Researcher: The target is a peroxiredoxin family protein from Cytophagales: MLADKRKITIHRRGQANVDGQTIQLSELKGKYTLIEFWASWCGPCRAFNPELVELYNDQGFEILGVSLDSNKEKWEKAIEKDGLTWPNVSDLKGDNNEAAMIYGVRDIPDNFLIDENGIIIDRFIRGEKLQMRLKQLFNEKDGL
The starting binder is a nanobody, numbered sequentially along its chain: EVQLVESGGGLVQAGGSLRLSCVASGITLSNDLMAWYRQPPGNERDWVATIYKDRILIADSVKGRFTVSRDNAKNTLYLQMNSLEPEDTATYYCWDITNNIWGQGTLVTVSS

The predicted pose of the binder on its target:
């Protein structure tokens, strides 16, 4: 799949966090945001989460977790157990999560890296590739 | 060309064992987030097992019966399946999640 340059426009539909508060992408004001599609039942997502927490703490980017859970209690427990301190939302519709459907997310984990204008600049990026990409992006912006 | 090729599937009696292999070419698997999924006939794909660096997760439905391992020298991911049951019948896929590459699958049929 080729790099996707679409603008993400999910703020009209927003999804709720575990406290029932609707969060829209426009409320995240960082230079770069990673939209991370995951679920408590997704083994590979859970295996990667500790490294994502490390990257989040070391780098100045934002994360919005979008969960494909259908069980709120399992979702909440996974957030707590994995130490996910970034905003996390779900419509609790499982595989029918509306954001996942809009952006063509069929298998998780999946993600989109977006810039401050909501433009997708990378897709399906994690691990060392994500770390290097973020360092490059912040150096380019800061050096201007 | 980058690809993952699964092998080792076939027909096996209930209670038997199989070892599936997923051989990578064009990439190196060494620290990749890798998973095994299976798709039973007429059903959605289900997660089976994951390996990421030294972390291993196994789905509850196969815990104690299946194990996953990686041989970096052979650039190969393995799924060892023991005590097979007819409900384990599925096409088994490996997924290199780090590079977002799926294999084409290998069919496992467990007869009663």
């Amino acid at each position: 799949m080729l790099a996707d340059k679409r603008k993400i426009t999910i703020h009209r539909r927003g999804q709720a966090n575990v406290d029932g508060q609707t969060i829209q992408l426009s409320e995240l004001k960082g230079k770069y945001t990673l939209i991370e599609f995951w679920a408590s039942w997704c083994g590979p997502c859970r295996a990667f989460n500790p490294e994502l927490v490390e990257l989040y703490n070391d780098q100045g980017f934002e994360i919005l977790g979008v969960s494909l859970d259908s069980n709120k209690e399992k979702w909440e427990k996974a957030i707590e157990k994995d130490g996910l301190t970034w905003p996390n939302v779900s419509d609790l519709k499982g595989d029918n999560n509306e954001a996942a459907m809009i952006y063509g997310v069929r298998d998780i984990p999946d993600n989109f890296l977006i810039d401050e204008n909501g433009i997708i600049i990378d897709r399906f990026i994690r691990g060392e590739k994500l770390q290097m990409r973020l360092k490059q992006l912040f150096n380019e912006k800061d050096g201007l | 060309e980058v690809q993952l090729v699964e092998s080792g599937g076939g027909l096996v009696q209930a209670g038997g064992s199989l070892r599936l292999s997923c051989v990578a070419s064009g990439i190196t698997l060494s620290n990749d987030l890798m998973a095994w999924y299976r798709q039973p006939p007429g059903n959605e794909r289900d997660w089976v097992a994951t390996i990421y660096k030294d972390r291993i997760l196994i789905a509850d439905s196969v815990k104690g019966r299946f194990t996953v391992s990686r041989d970096n020298a052979k650039n190969t991911l393995y799924l060892q399946m023991n005590s097979l049951e007819p409900e384990d019948t599925a096409t088994y896929y490996c997924w290199d999640i780090t590079n977002n590459i799926w294999g084409q699958g290998t069919l496992v049929t467990v007869s009663s």
Where do they meet?

Modeller: The binder's CDR2 lies along the target's helical stretch from G43 to E51, while CDR3 covers target loop residues D107 to P109 and F124. These structures and the effect of every edit are computed, not measured. Each mutant is built on and compared with the baseline, the best design so far.

Researcher: Does L33Y improve or worsen binding?

Modeller: It is predicted to worsen it. L33, in CDR1, rests against target P44. The mutant has no reliable pose, so I can only infer that tyrosine is too bulky there.

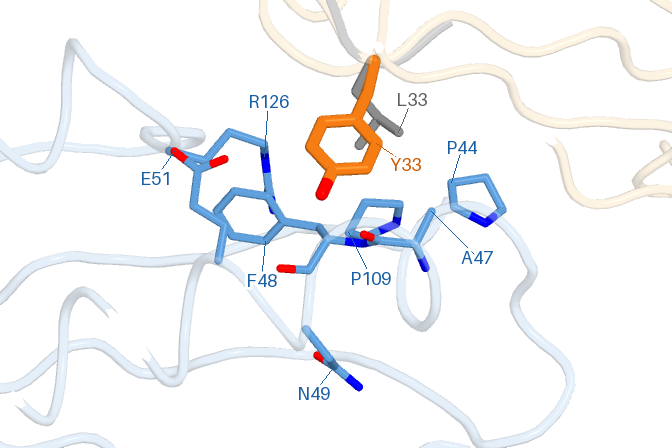
L33Y overlaid on the earlier pose near target P44, A47 and F48, with the old side chain gray, the new one orange and target residues blue. The close-ups each come from a single predicted structure, whose polar contacts are dashed; the description keeps to bonds found in a majority of the models.

Researcher: Following Y52R+L57Q+I97V, how does the binder compare with the baseline?

Modeller: It is expected to bind worse. In CDR2, Y52 hydrogen-bonds to target E51 and L57 lies against target G43, R46 and A47. In CDR3, I97 meets target P44, P109 and F124. The mutant's placement is uncertain, and no single edit can be blamed.

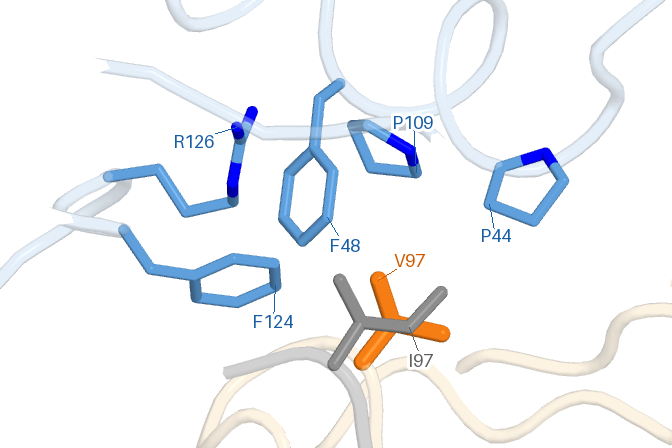
I97V with target P44, F48, P109 and F124.

Researcher: Should L33M+I97D be avoided?

Modeller: Yes, predicted binding drops. No dependable pose emerges. Aspartate would put a charge against the target's nonpolar P44, P109 and F124, a plausible cost, though methionine may contribute.

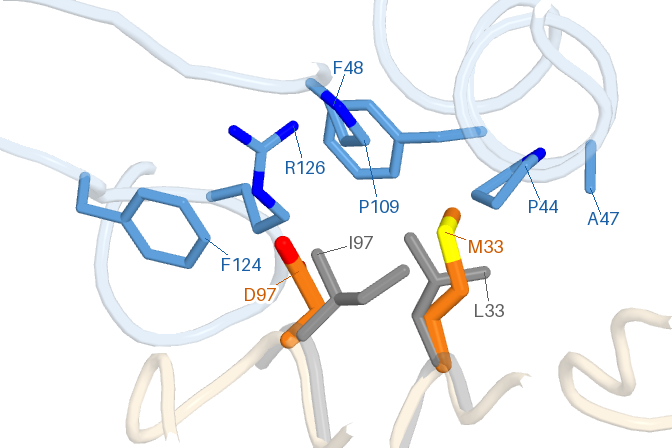
L33M+I97D overlaid on the earlier pose near target P44, P109 and F124.

Researcher: What do you predict for I97V alone?

Modeller: Probably no change in engagement. Valine, one carbon shorter, keeps target P44 and P109 and trades F124 for F48, apparently an even exchange. The baseline keeps I97.

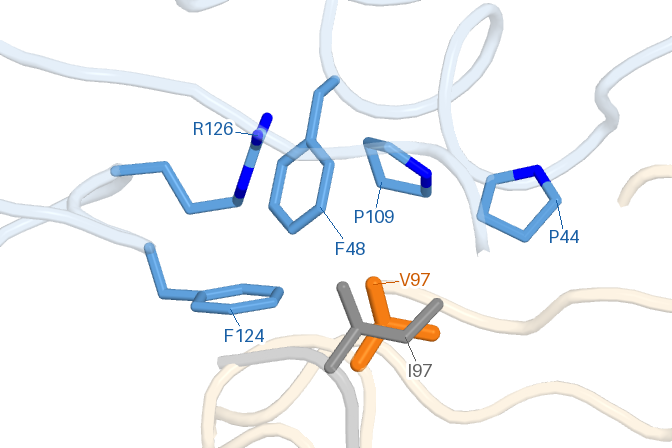
I97V among target P44, F48, P109 and F124.

Researcher: Would K53F+R55K+N100Y be worth keeping?

Modeller: No, modelled binding declines. In CDR2, K53 forms a salt bridge with target E51 and R55 hydrogen-bonds to the backbone of target A47. In CDR3, N100 touches target F124. Phenylalanine cannot keep that salt bridge, but without a trustworthy pose the cause stays open.

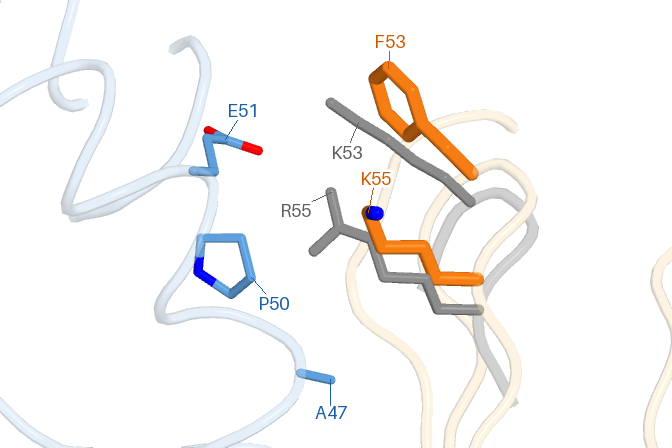
R55K and K53F beside target A47, P50 and E51.

Researcher: Can you tell me whether M34T+L57E helps or hurts?

Modeller: It helps in the prediction and becomes the baseline. Position 34, in CDR1, has no consistent target contact before or after. E57 gives up leucine's packing and only grazes target G43, while framework Y37 gains a hydrogen bond to the backbone of target I108. The binder may sit slightly differently, but neither edit can be credited alone.

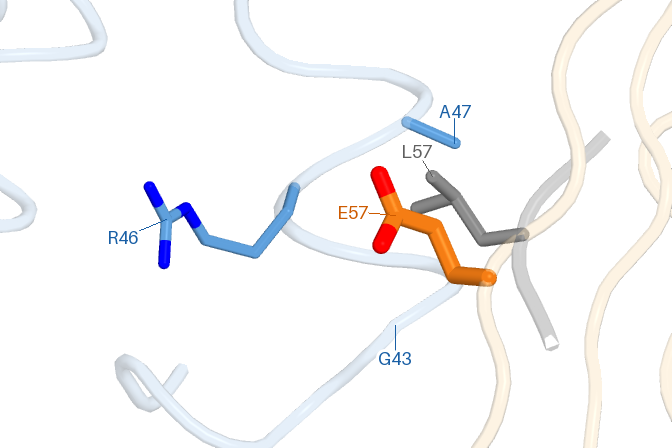
L57E near target G43, R46 and A47.

Researcher: How does N100R compare with that baseline?

Modeller: It is predicted to bind far better and is carried forward. Arginine keeps the contact with target F124 and adds hydrogen bonds to the backbone of target D107 and P109. Its reach and multiple donors probably suit that loop, outweighing the loss of Y37's new bond and of a salt bridge from framework R45 to target D107.

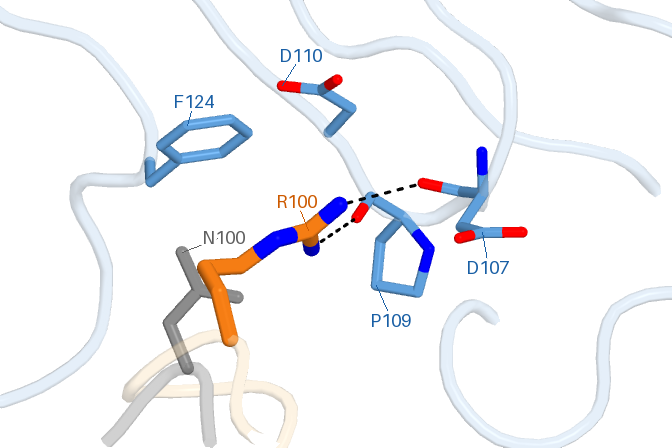
N100R with target D107, P109 and F124.

Researcher: Should we steer clear of T34N+Y52L+R100N?

Modeller: Yes, computed binding falls sharply, with no credible pose. Leucine cannot make Y52's hydrogen bond to target E51, and asparagine gives up the arginine that bonded to the target's loop. Either could matter, as could T34N.

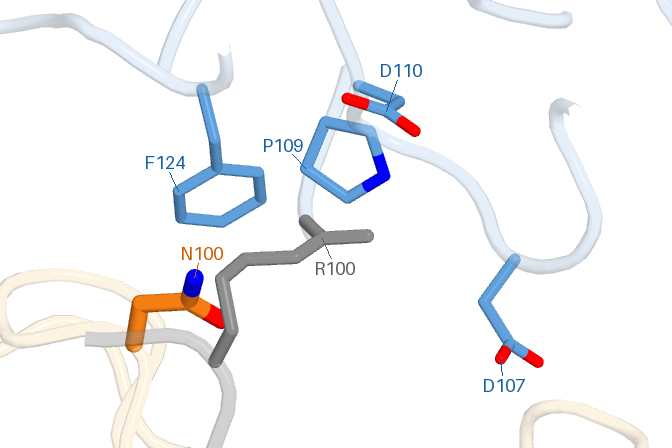
R100N near target D107, P109 and F124.

Researcher: Predict the consequence of T50V+I97V+R100N.

Modeller: Probably stronger engagement, making this the baseline. The binder shifts. In CDR2, valine replaces threonine's hydroxyl with a methyl and touches target G43 as well as P44. V97 trades target P44 for F48. N100 loses arginine's backbone bonds, but the binder's Y37 and R45 regain their links to target I108 and D107. A more nonpolar position 50 may favor this arrangement, though no mutant isolates it.

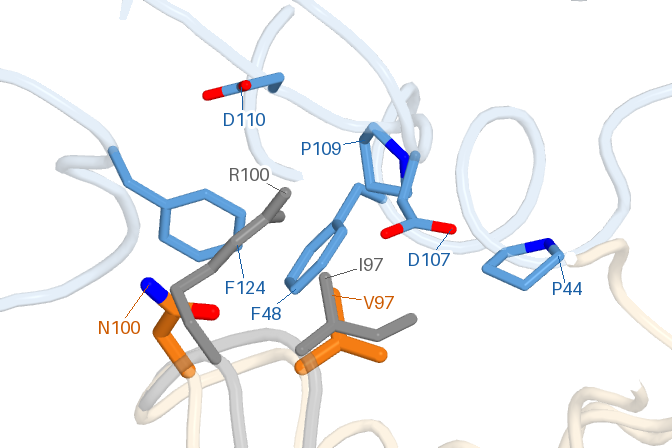
I97V and R100N with target F48, D107, P109 and F124.

Researcher: If V97M were adopted, would it be worth keeping?

Modeller: No, predicted binding declines steeply. Methionine keeps target P109 but loses F48, and a hydrogen bond gained between binder N99 and target K129 does not compensate. Since isoleucine and valine performed alike, I infer that compact, branched side chains fit better than a long, flexible one.

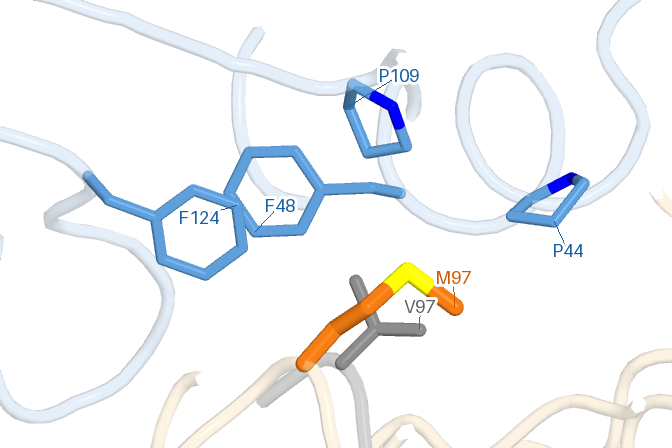
V97M among target P44, F48, P109 and F124.

Researcher: Does N100W improve binding or worsen it?

Modeller: It worsens modelled binding. Tryptophan adds target D110 to the F124 contact, but binder W95 loses F124, and V50 and Y52 lose some packing. The broad, rigid ring may unsettle its neighbors where flexible arginine could reach the backbone.

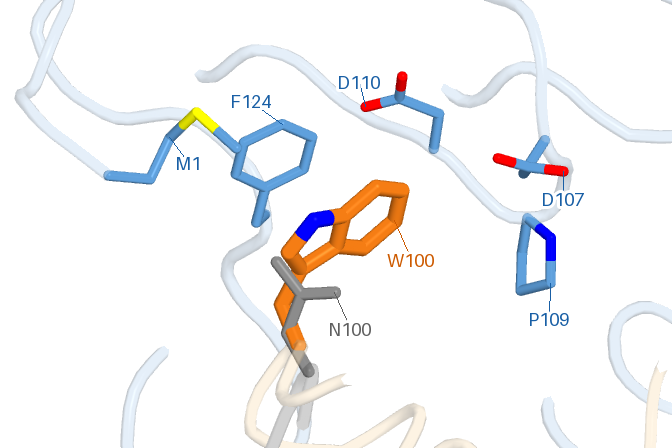
N100W beside target D107, P109, D110 and F124.

Researcher: Following Y52T, where does the binder stand?

Modeller: Below the baseline in predicted binding. Tyrosine lies against target A47 and E51 and hydrogen-bonds to the latter, whereas threonine only brushes A47. It has a hydroxyl too, but seemingly lacks the reach.

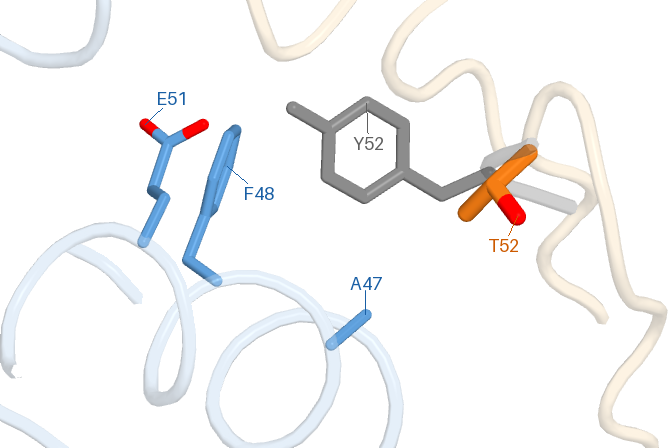
Y52T near target A47, F48 and E51.

Researcher: Should N100H be avoided?

Modeller: Not necessarily; the prediction is neutral. Histidine touches target F124 as asparagine does. Binder V50 and W95 lose target G43 and F124, as with tryptophan, so those losses alone cannot explain tryptophan's decline. N100 stays.

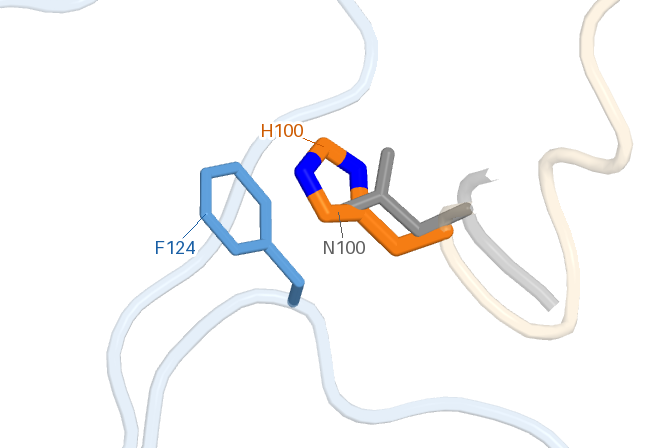
N100H with target F124.

Researcher: What would L33F+T98V+N99S do to engagement?

Modeller: Probably weaken it greatly. F33 keeps target P44 and F48 but trades A47 for R126, and binder R55 loses its hydrogen bond to the backbone of target R46. CDR3 positions 98 and 99 have little contact before or after. A bulky ring at 33 is a suspect, though the CDR3 edits could alter that loop's shape.

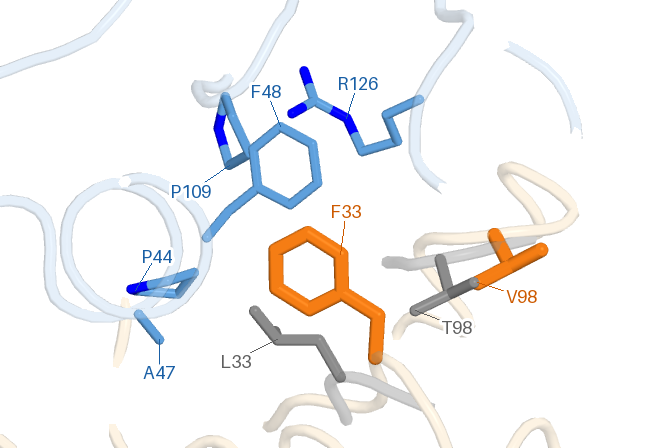
L33F and T98V with target P44, A47, F48 and R126.

Researcher: Would Y52R by itself be worth adopting?

Modeller: No, expected binding is far weaker. Arginine forms a salt bridge with target E51 but loses tyrosine's packing on A47 and E51. Binder R55 also loses its backbone bond, and W95 loses target D107. Charge pairing apparently cannot replace the ring's fit.

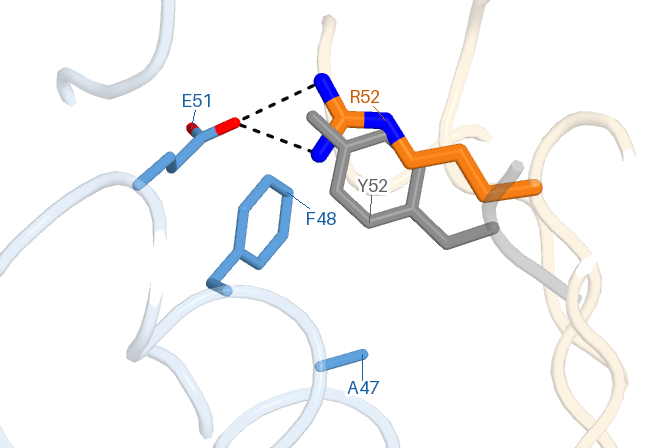
Y52R beside target A47, F48 and E51.

Researcher: Is Y52P+V97G better or worse for binding?

Modeller: Far worse, by prediction. Proline loses target E51 and hardly reaches A47, while glycine has no side chain to fill the space by target F48 and P109. Binder W95 picks up target P44 and F48, but L33 and R55 lose contacts. Both edits strip away packing, and their shares cannot be separated.

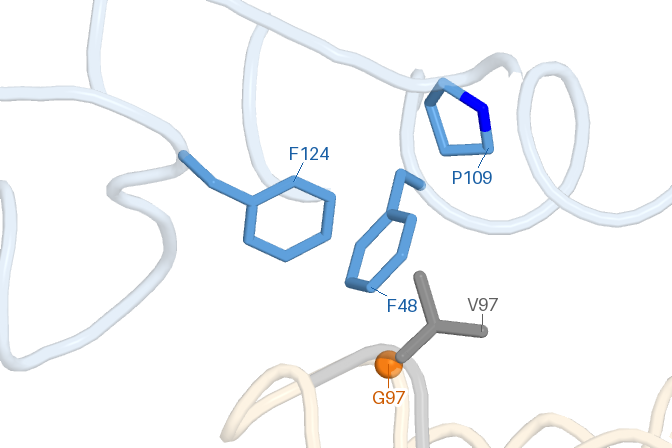
V97G near target F48, P109 and F124.

Researcher: Following L33Y+V50I+Y52H, how does the binder compare?

Modeller: It is predicted to bind much worse. Y33 takes over the hydrogen bond to target E51 but leaves P44, I50 loses target G43, and H52 makes no lasting contact. Supplying that bond from another position does not seem enough to rescue this combination.

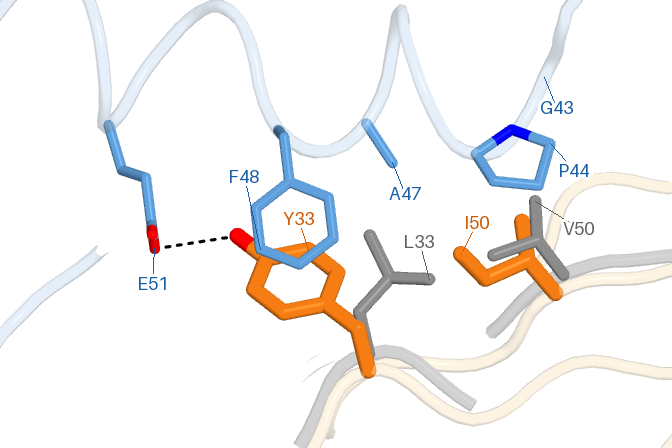
L33Y and V50I with target G43, P44, A47, F48 and E51.

Researcher: Is L33A an edit to avoid?

Modeller: Not necessarily; computed binding is about the same. Alanine keeps target F48 and gives up P44 and A47, while binder Y52 gains F48 and N99 bonds to target K129. Position 33 seems to tolerate shrinking better than enlarging. L33 stays.

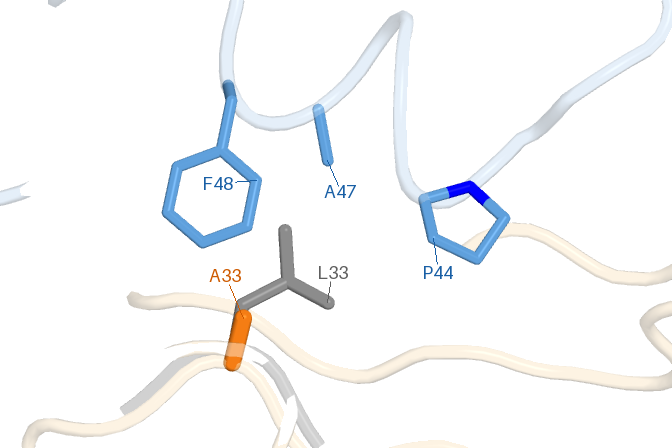
L33A near target P44, A47 and F48.

Researcher: Which design is best overall?

Modeller: The one carrying M34T+T50V+L57E+I97V, with position 100 back to asparagine. It has a confidently modelled interface and is predicted to bind far better than the starting design.
Its sequence is: EVQLVESGGGLVQAGGSLRLSCVASGITLSNDLTAWYRQPPGNERDWVAVIYKDRIEIADSVKGRFTVSRDNAKNTLYLQMNSLEPEDTATYYCWDVTNNIWGQGTLVTVSS

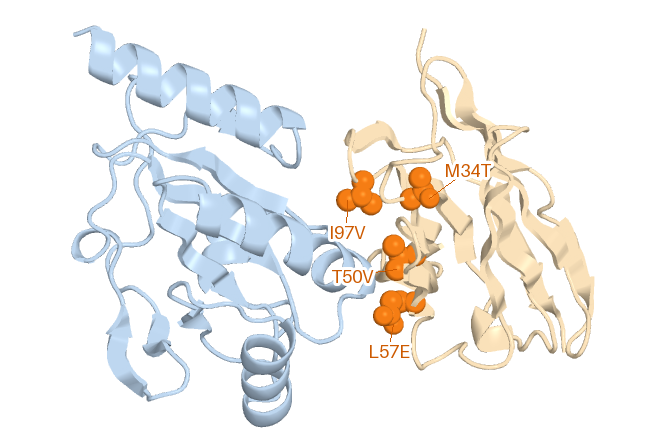
The final complex, with the target pale blue, the binder pale orange and side chains that differ from the start as orange spheres.

Researcher: What does this target want from a binder?

Modeller: The predictions favor close nonpolar packing around target G43, P44, F48 and P109, supplied by binder W47, V50, W95 and a compact, branched residue at 97. They favor tyrosine at 52, combining ring packing with a hydrogen bond to target E51. Around that core, binder Y37 and R55 bond to the target's backbone and R45 pairs with target D107, though these framework and CDR2 residues were never edited alone.

Leucine or alanine serves at 33, and asparagine or histidine at 100, where arginine helped greatly in an earlier arrangement. T34 and E57 are supported only as a pair. The predictions argue against replacing Y52, large rings at 33, methionine at 97 and tryptophan at 100. Aspartate and glycine at 97 also look unfavorable, though they appear only alongside other edits.